# Designing a nanobody against cysteine dioxygenase

The target is cysteine dioxygenase from Rhodanobacteraceae.

Target sequence: MYDALTPSIRAWSKRILQTIDACVRDHKQVDVDNVVSALSSVATWPGCPQSGMLFSAPITPAYRRIPLGVGTARNYEALLILWPPGHATPLHDHDGLWGMEFVLDGVLEVESFQLCPQPPVHLEHDHSLVVGVGDHIAFSQADYAHRCRNLSKTRQALSLHVYGGELNCYRSFTHDDGQWFSEFHRTTRDEATST

Starting nanobody, numbered sequentially along its chain: QVQLVESGGGVVQTGDSLMLSCTVSGHISGINFMGWFRQTPRKQREFVAAIKWNSHMIIYGNSVKGRFTVSRDNAKNMVYLRMNSLKPEDTAVYFCAVSFTGGNYIVRPERVNYWGQGTQVTVSS

Structure prediction before any mutation:
């Protein structure tokens, strides 16, 4: 539950929301580079969480999307993702939104793909990377998809995610026998109790 | 101003290994990523690999993952590309590249701040 976050983490998250608000305020088109630059040191800010210290009480390891907030004009969303050891996402898109993902604790492997514009559904593997604490990825194009995995078999990982709107749905993709398939999903989130 | 000088190119056979080097000089204090692109005639520069100057973040292009390794020596201001299991399709001019921007931006050539002059690698059948 959102209220279980420590006061220092809530203060840290408030600073994130204020920082993003300053970058996106009164702009029809968001300059993703400006948001990335403003958040580039987020892992060093006082109160930045660690994967084992998010809540006042111990929690069962689970893949969790923990909402931090939505912009005042509903033009971005910020959330934390908690990654159990070895957890991998499907290959997925982001509903055409721009986005950025900062690693706060642990290490994530990211395999980045480009969605081809012409039917039938077709993706091309573009690059792969390993993202550690203080590092990030960003994307500004609707034709982006990726697959992410916590590389540790023993430790949780934690990441900050910012998307250029509320990410309420996404597609996942599988490749089988020379063909690509997609499946629609609604995003699930931990319940937030903002005060 | 940053200057980049590549070396180590040459002619090799399919299956061979080769290591490229890039020496970095000039105003280097702002460098975030260093890496490698390659280009064949009439094509855009293709991202090969990059390494963050002061962390363990490494990026590989799909066509070279598992065969090429990027590394650095900060004391000598150098970045390297070890190319194993070379194929004829690896034939290209290889360019050293620098970006001052973090994250995965260096994978796009328009995000590169400085380029080297290039070194030719030719892989014969």

All structures and binding effects described here are computed predictions, and none is an experimental measurement.

## CDR2 and CDR3 against the target's strands and helix

What does I58V/G102L do to the starting nanobody? Computed binding goes up, and this variant becomes the baseline, the design on which further substitutions are made. In CDR2, Ile58 only grazes target residues 128 to 130, whereas Val58 forms a backbone-to-backbone hydrogen bond with Val130 in a target strand. In CDR3, Gly102 hardly reaches target His136, while Leu102 rests against Val36 and Ser37 on a target helix. Better strand pairing and added nonpolar contact could both help, but the trial does not separate them.

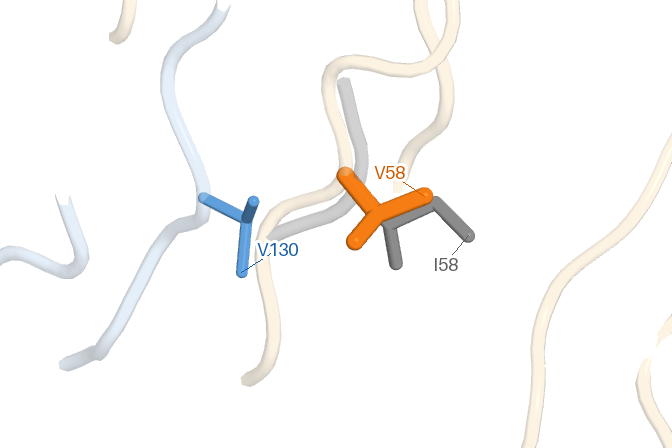
I58V beside target Val130, with the old side chain in gray, the new one in orange and target residues in blue. Here and below, any dashes link polar atoms that lie close in one sampled model; a bond that most other predictions lack is treated as absent in the text.

How does S55N/G103P fare? It scores far below the baseline and is dropped. Binder Ser55 normally hydrogen-bonds to target Asp135, and Gly103 lies lightly against target His136. The variant cannot be placed reliably on the target, so its contacts are unknown. Asparagine may be too long to reproduce the serine's bond, or proline may restrict a backbone shape that CDR3 needs.

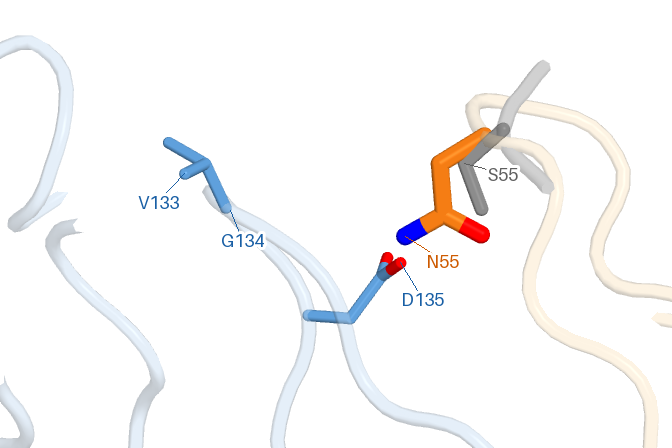
S55N overlaid on the baseline pose, near target Val133, Gly134 and Asp135.

What happens with I59F/L102M? Computed binding goes down sharply, and the baseline stays. Binder Ile59 sits against target His127 and Leu129, and Leu102 against the helix, but no dependable arrangement emerges once both are replaced. Both new side chains are still hydrophobic, which suggests a problem of shape at one or both sites.

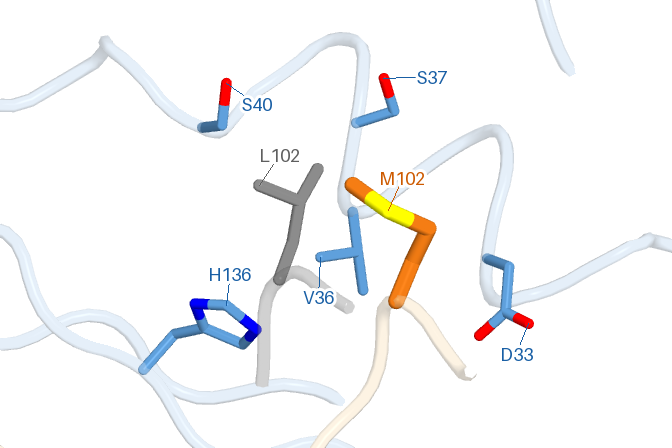
L102M among target Asp33, Val36, Ser37, Ser40 and His136.

Where does L102I/Y105L land? It is predicted to bind more weakly and is set aside. Binder Ile102 keeps the contacts with target Val36 and Ser37 and adds His136, while Leu105 touches target Ala138 just as Tyr105 does. These contacts alone do not explain the decline. One possibility is that leucine covers this surface less well than a broad aromatic ring.

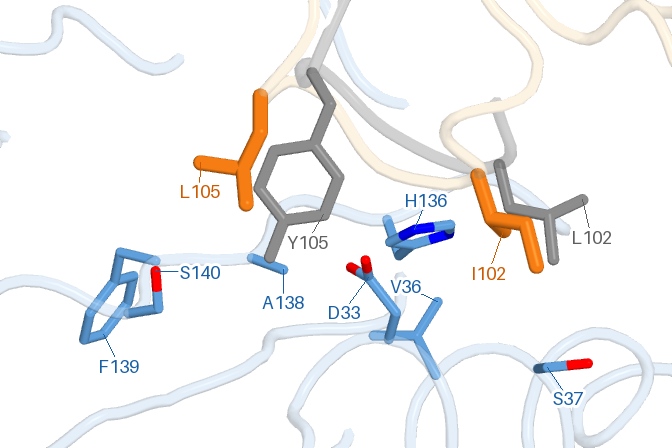
L102I/Y105L with nearby target residues, including Val36, Ser37, His136 and Ala138.

What is the effect of M57V alone? The variant scores far below the baseline, so the binder keeps Met57. This CDR2 methionine lies against target Asp135, and with valine there is no trustworthy model of the complex. A long, flexible side chain can probably follow the target surface in a way that short, branched valine cannot.

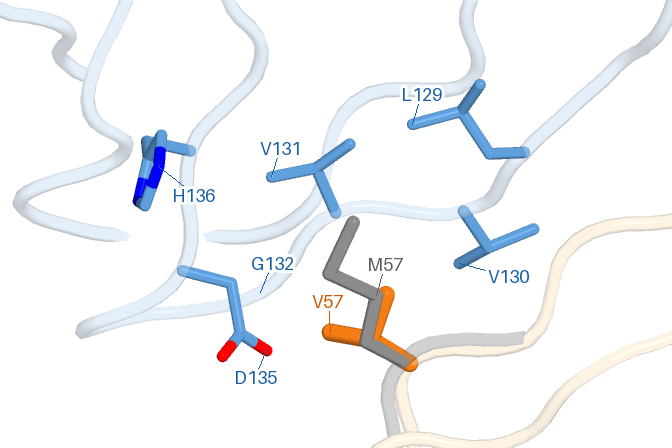
M57V overlaid on the baseline pose, near target Leu129, Val131 and Asp135.

And I59L on its own? Computed binding goes down steeply, and Ile59 stays. The binder's isoleucine fits against target His127 and Leu129, while the leucine variant has no well-defined position on the target. The two side chains are equal in size and differ in where they branch, so the fit here appears sensitive to shape, at least with the rest of this sequence.

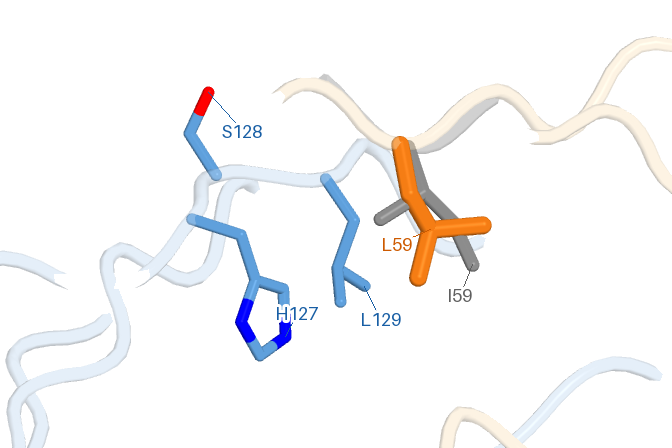
I59L next to target His127, Ser128 and Leu129.

## The patch around target Asp33 and Ala138

What follows from R111I in CDR3? Computed binding is about unchanged, and the substitution is not kept. Binder Arg111 forms a salt bridge with target Asp33, whereas Ile111 has no lasting partner.

Other CDR3 contacts shift too. Binder Asn104 loses its contact with target Ile137 and its hydrogen bond to the Ala138 backbone, while binder Tyr105 leaves Ala138 for target Leu129 and Ile137. The new packing may offset the losses, or the salt bridge may contribute little.

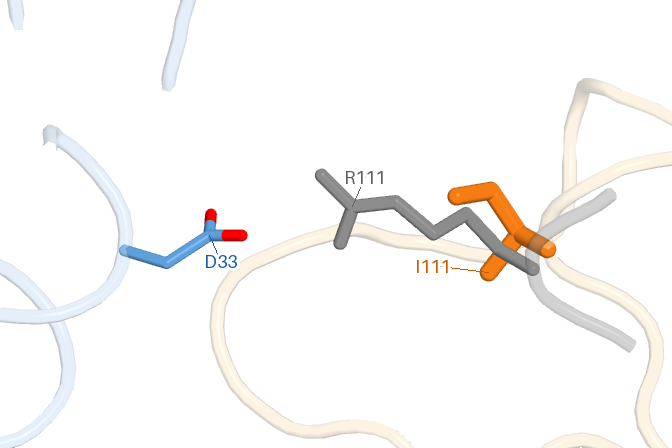
R111I and target Asp33.

How does I59L/Y105R compare? It scores about level with the baseline, which remains in place. Binder Leu59 touches target Leu129 but lacks isoleucine's contact with His127. Arg105 keeps tyrosine's contact with target Ala138, reaches Val32 and forms a salt bridge with Asp33. Binder Asn104 also gains a hydrogen bond to target His127.

Since I59L alone causes a large predicted loss, Y105R appears to compensate, plausibly by anchoring CDR3 to the acidic side chain on the helix. The cost of a substitution can depend on what accompanies it.

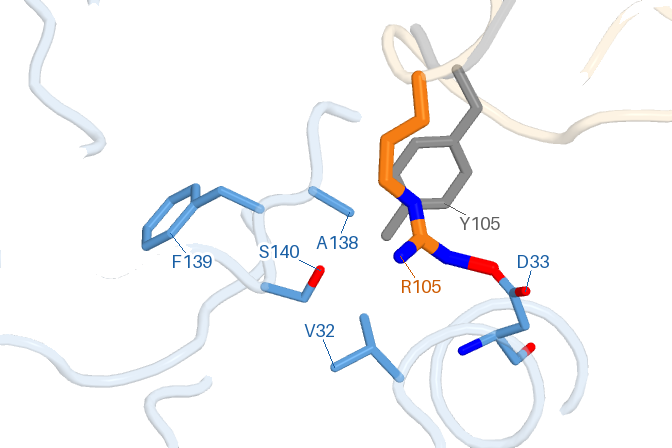
Y105R with target Val32, Asp33, Ala138, Phe139 and Ser140.

What does Y105W do at the same position? The variant is predicted to bind more tightly and becomes the baseline. Where binder Tyr105 contacts only target Ala138, Trp105 lies against both Ala138 and Phe139 and hydrogen-bonds to Asp33. As the only substitution, it earns the credit. Tryptophan seems suited to this mixed patch because its large ring covers nonpolar surface while its ring NH can donate a bond to a carboxylate.

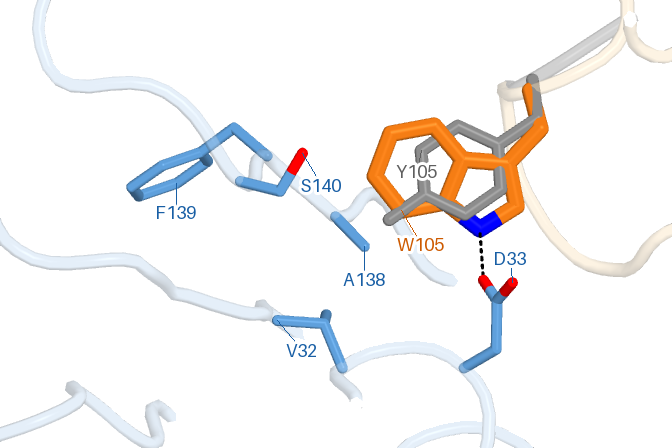
Y105W with target Val32, Asp33, Ala138, Phe139 and Ser140.

## In and around the loops facing target Asp135 and His136

Does H56L in CDR2 make a difference? Computed binding holds roughly steady, and His56 is retained. Neither histidine nor leucine makes a persistent contact with the target from this position, so the added hydrophobic side chain probably has nothing to bury itself against.

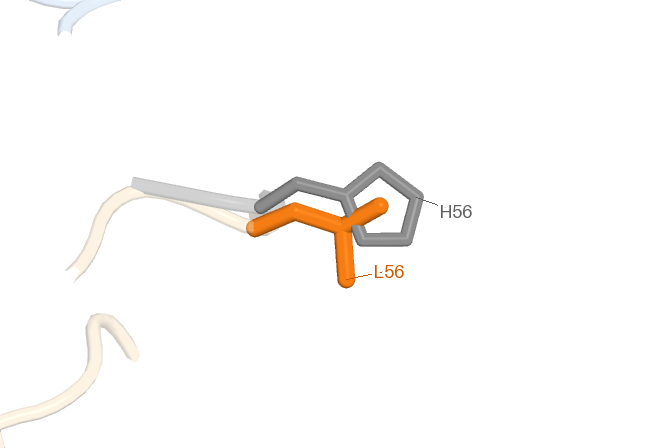
H56L on the binder, with no target residue close enough to draw.

What comes of L102I/G103L? It scores far below the baseline and is discarded. In the baseline, binder Leu102 meets target Val36 and Ser37, and the Gly103 backbone now hydrogen-bonds to target His136. The variant yields no reliable bound structure. Ile102 keeps its helix contacts in the earlier L102I/Y105L trial, so suspicion falls on Leu103, whose bulk may crowd the space beside His136.

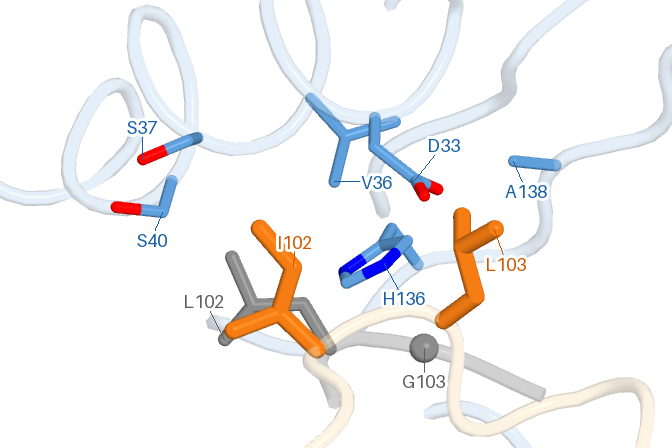
L102I/G103L near target Val36, Ser37, His136 and Ala138.

How does the design respond to W53R? Computed binding goes up, and Arg53 joins the baseline. Neither the old tryptophan nor the new arginine holds a steady contact with the target, so contacts do not explain the gain. An effect on CDR2 shape, or a longer-range attraction to acidic target residues, is possible but speculative.

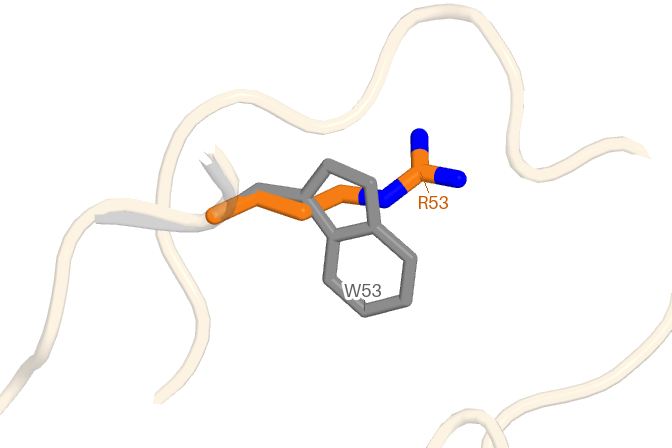
W53R on the binder, with no target residue within drawing range.

What about I59Y? This variant is predicted to bind far more weakly, and the baseline stands. Binder Ile59 packs against target His127 and Leu129, but with tyrosine the placement of the nanobody becomes uncertain. Together with the phenylalanine and leucine trials, this suggests that isoleucine's compact shape suits the site and that an aromatic ring is hard to accommodate.

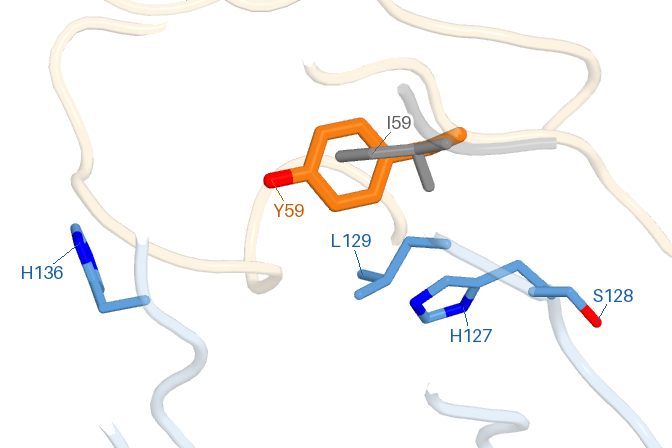
I59Y beside target His127, Ser128, Leu129 and His136.

Where does K52R/N113D leave the design? It scores above the baseline, and both substitutions are carried forward. Binder Arg52 preserves the salt bridge that lysine makes with target Asp135, while binder position 113 has no stable contact before or after.

Elsewhere, binder Met57 gains packing with target Val131, Trp105 gains packing with target Asp33, and Leu102 loses touch with target Val36. Arginine's broader charged group may settle the interface a little differently, though an indirect contribution from Asp113 cannot be excluded.

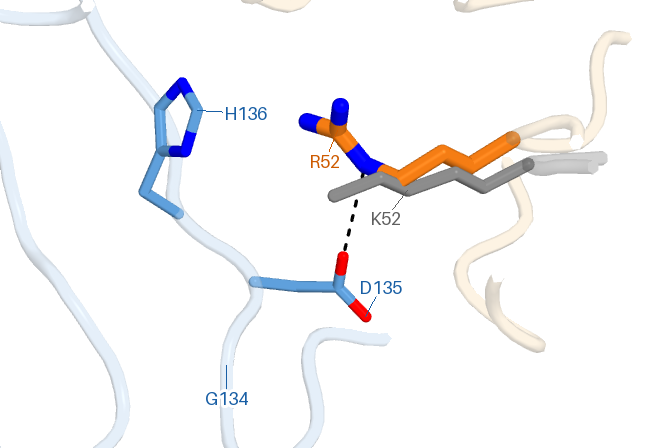
K52R with target Gly134, Asp135 and His136.

What is the result of L102I/G103T? The variant is predicted to bind more tightly and takes over as the baseline. Beforehand, binder Leu102 touches target Ser37 and bonds through its backbone to His136, while Gly103 only brushes target Val36 and His136. Afterwards, Ile102 contacts both Val36 and Ser37, and Thr103 supplies packing and a hydrogen bond to His136.

L102I also appears in two variants that score below their baselines, so its partner seems to matter. Small, polar threonine may fit beside the histidine where leucine or proline would not, but neither substitution is tested alone.

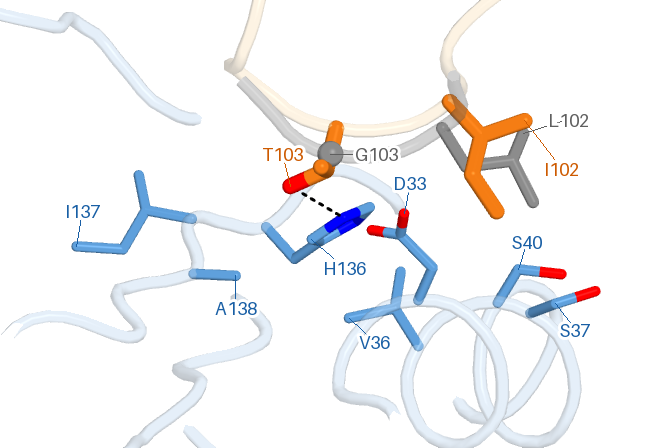
L102I/G103T near target Val36, Ser37, His136, Ile137 and Ala138.

How does R52Y/M57R turn out? Computed binding goes down a long way, and neither substitution is kept. In the baseline, binder Arg52 pairs with target Asp135, and Met57 lies across target Val131 and Asp135. The variant's structure is too uncertain for contacts to be read. Tyrosine removes the charge at 52, and an arginine at 57 apparently cannot stand in for it, perhaps because it puts a charge next to nonpolar Val131.

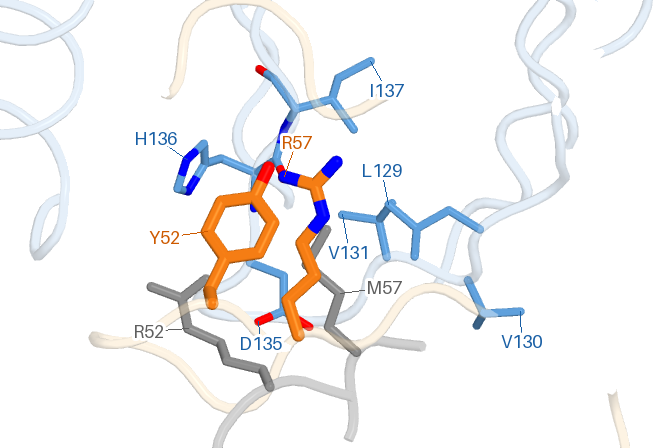
R52Y/M57R near target Leu129, Val131, Asp135 and Ile137.

What does R52T/S55E bring? It scores far below the baseline and is rejected. Binder Arg52 and Ser55 both engage target Asp135, through a salt bridge and a hydrogen bond respectively, and no convincing complex is found for the variant. Threonine cannot form the salt bridge, and glutamate would set a negative charge close to the aspartate. Lost attraction and added repulsion are both plausible causes.

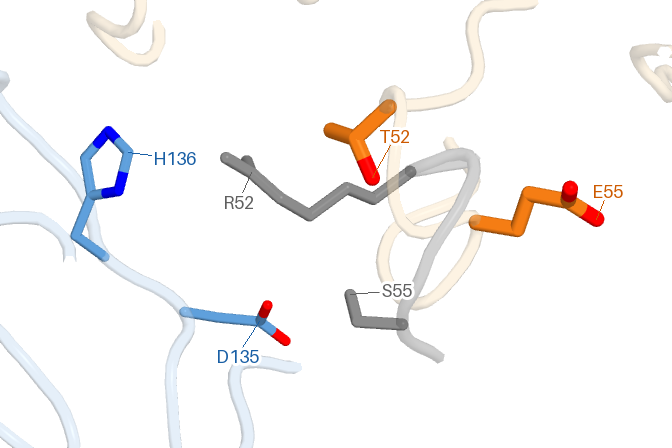
R52T/S55E beside target Asp135 and His136.

## CDR3 between target His127 and Asp33

What changes with N104W/R111Y? Computed binding stays about the same, so the baseline is kept. Binder Trp104 retains asparagine's contacts with target Leu129 and Ile137 and its hydrogen bond to the Ala138 backbone, and it also reaches target His127 and Tyr144. Binder Phe47 gains a contact with His127 too.

On the other side, binder Tyr111 gives up the salt bridge to target Asp33 without finding another partner, and Trp105 loses target Phe139. The gains and losses may cancel, so wider contact at one position need not improve the whole design.

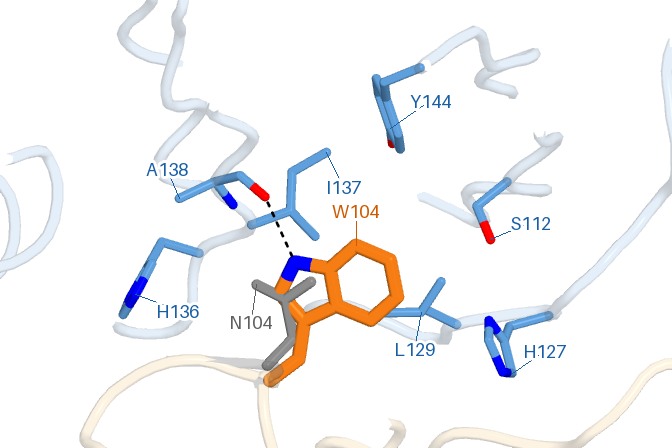
N104W among target His127, Leu129, Ile137, Ala138 and Tyr144.

## The interface as a whole

The best design comes from the L102I/G103T trial and carries K52R/W53R/I58V/G102I/G103T/Y105W/N113D relative to the start. It scores far above the starting nanobody, and its interface is predicted with confidence.

Final sequence: QVQLVESGGGVVQTGDSLMLSCTVSGHISGINFMGWFRQTPRKQREFVAAIRRNSHMVIYGNSVKGRFTVSRDNAKNMVYLRMNSLKPEDTAVYFCAVSFTITNWIVRPERVDYWGQGTQVTVSS

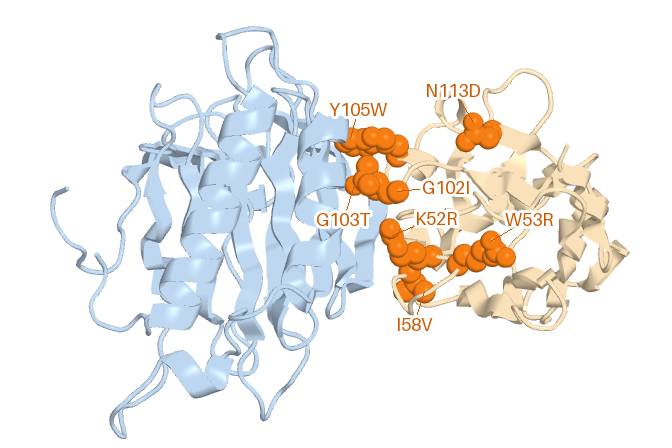
The final complex, with the target in pale blue, the binder in pale orange and side chains that differ from the start as orange spheres.

The predictions favor a binder that pairs its backbone with the target's strand, as Val58, Tyr60 and Asn62 do with target Val130, Ser128 and Asp126. Alongside, binder Lys65 forms salt bridges with target Glu109 and Glu111, although no trial tests the framework residues. In CDR2, the preferred side chains are isoleucine at 59, flexible methionine at 57, and a positive charge at 52 with a small hydrogen-bond donor at 55 to hold target Asp135. Arginine at 53 also helps, without an evident contact.

In CDR3, the predictions favor a branched hydrophobic residue at 102 against the helix, paired with threonine at 103 for target His136, and tryptophan at 105 to span target Asp33, Ala138 and Phe139. Binder positions 56, 104 and 111 appear more tolerant. The substitutions to avoid are valine at 57 and, unless compensated, leucine at 59, along with aromatic rings at 59. Paired trials also argue against removing the charge at 52, placing arginine at 57, putting a larger or acidic residue at 55, and using proline or leucine at 103.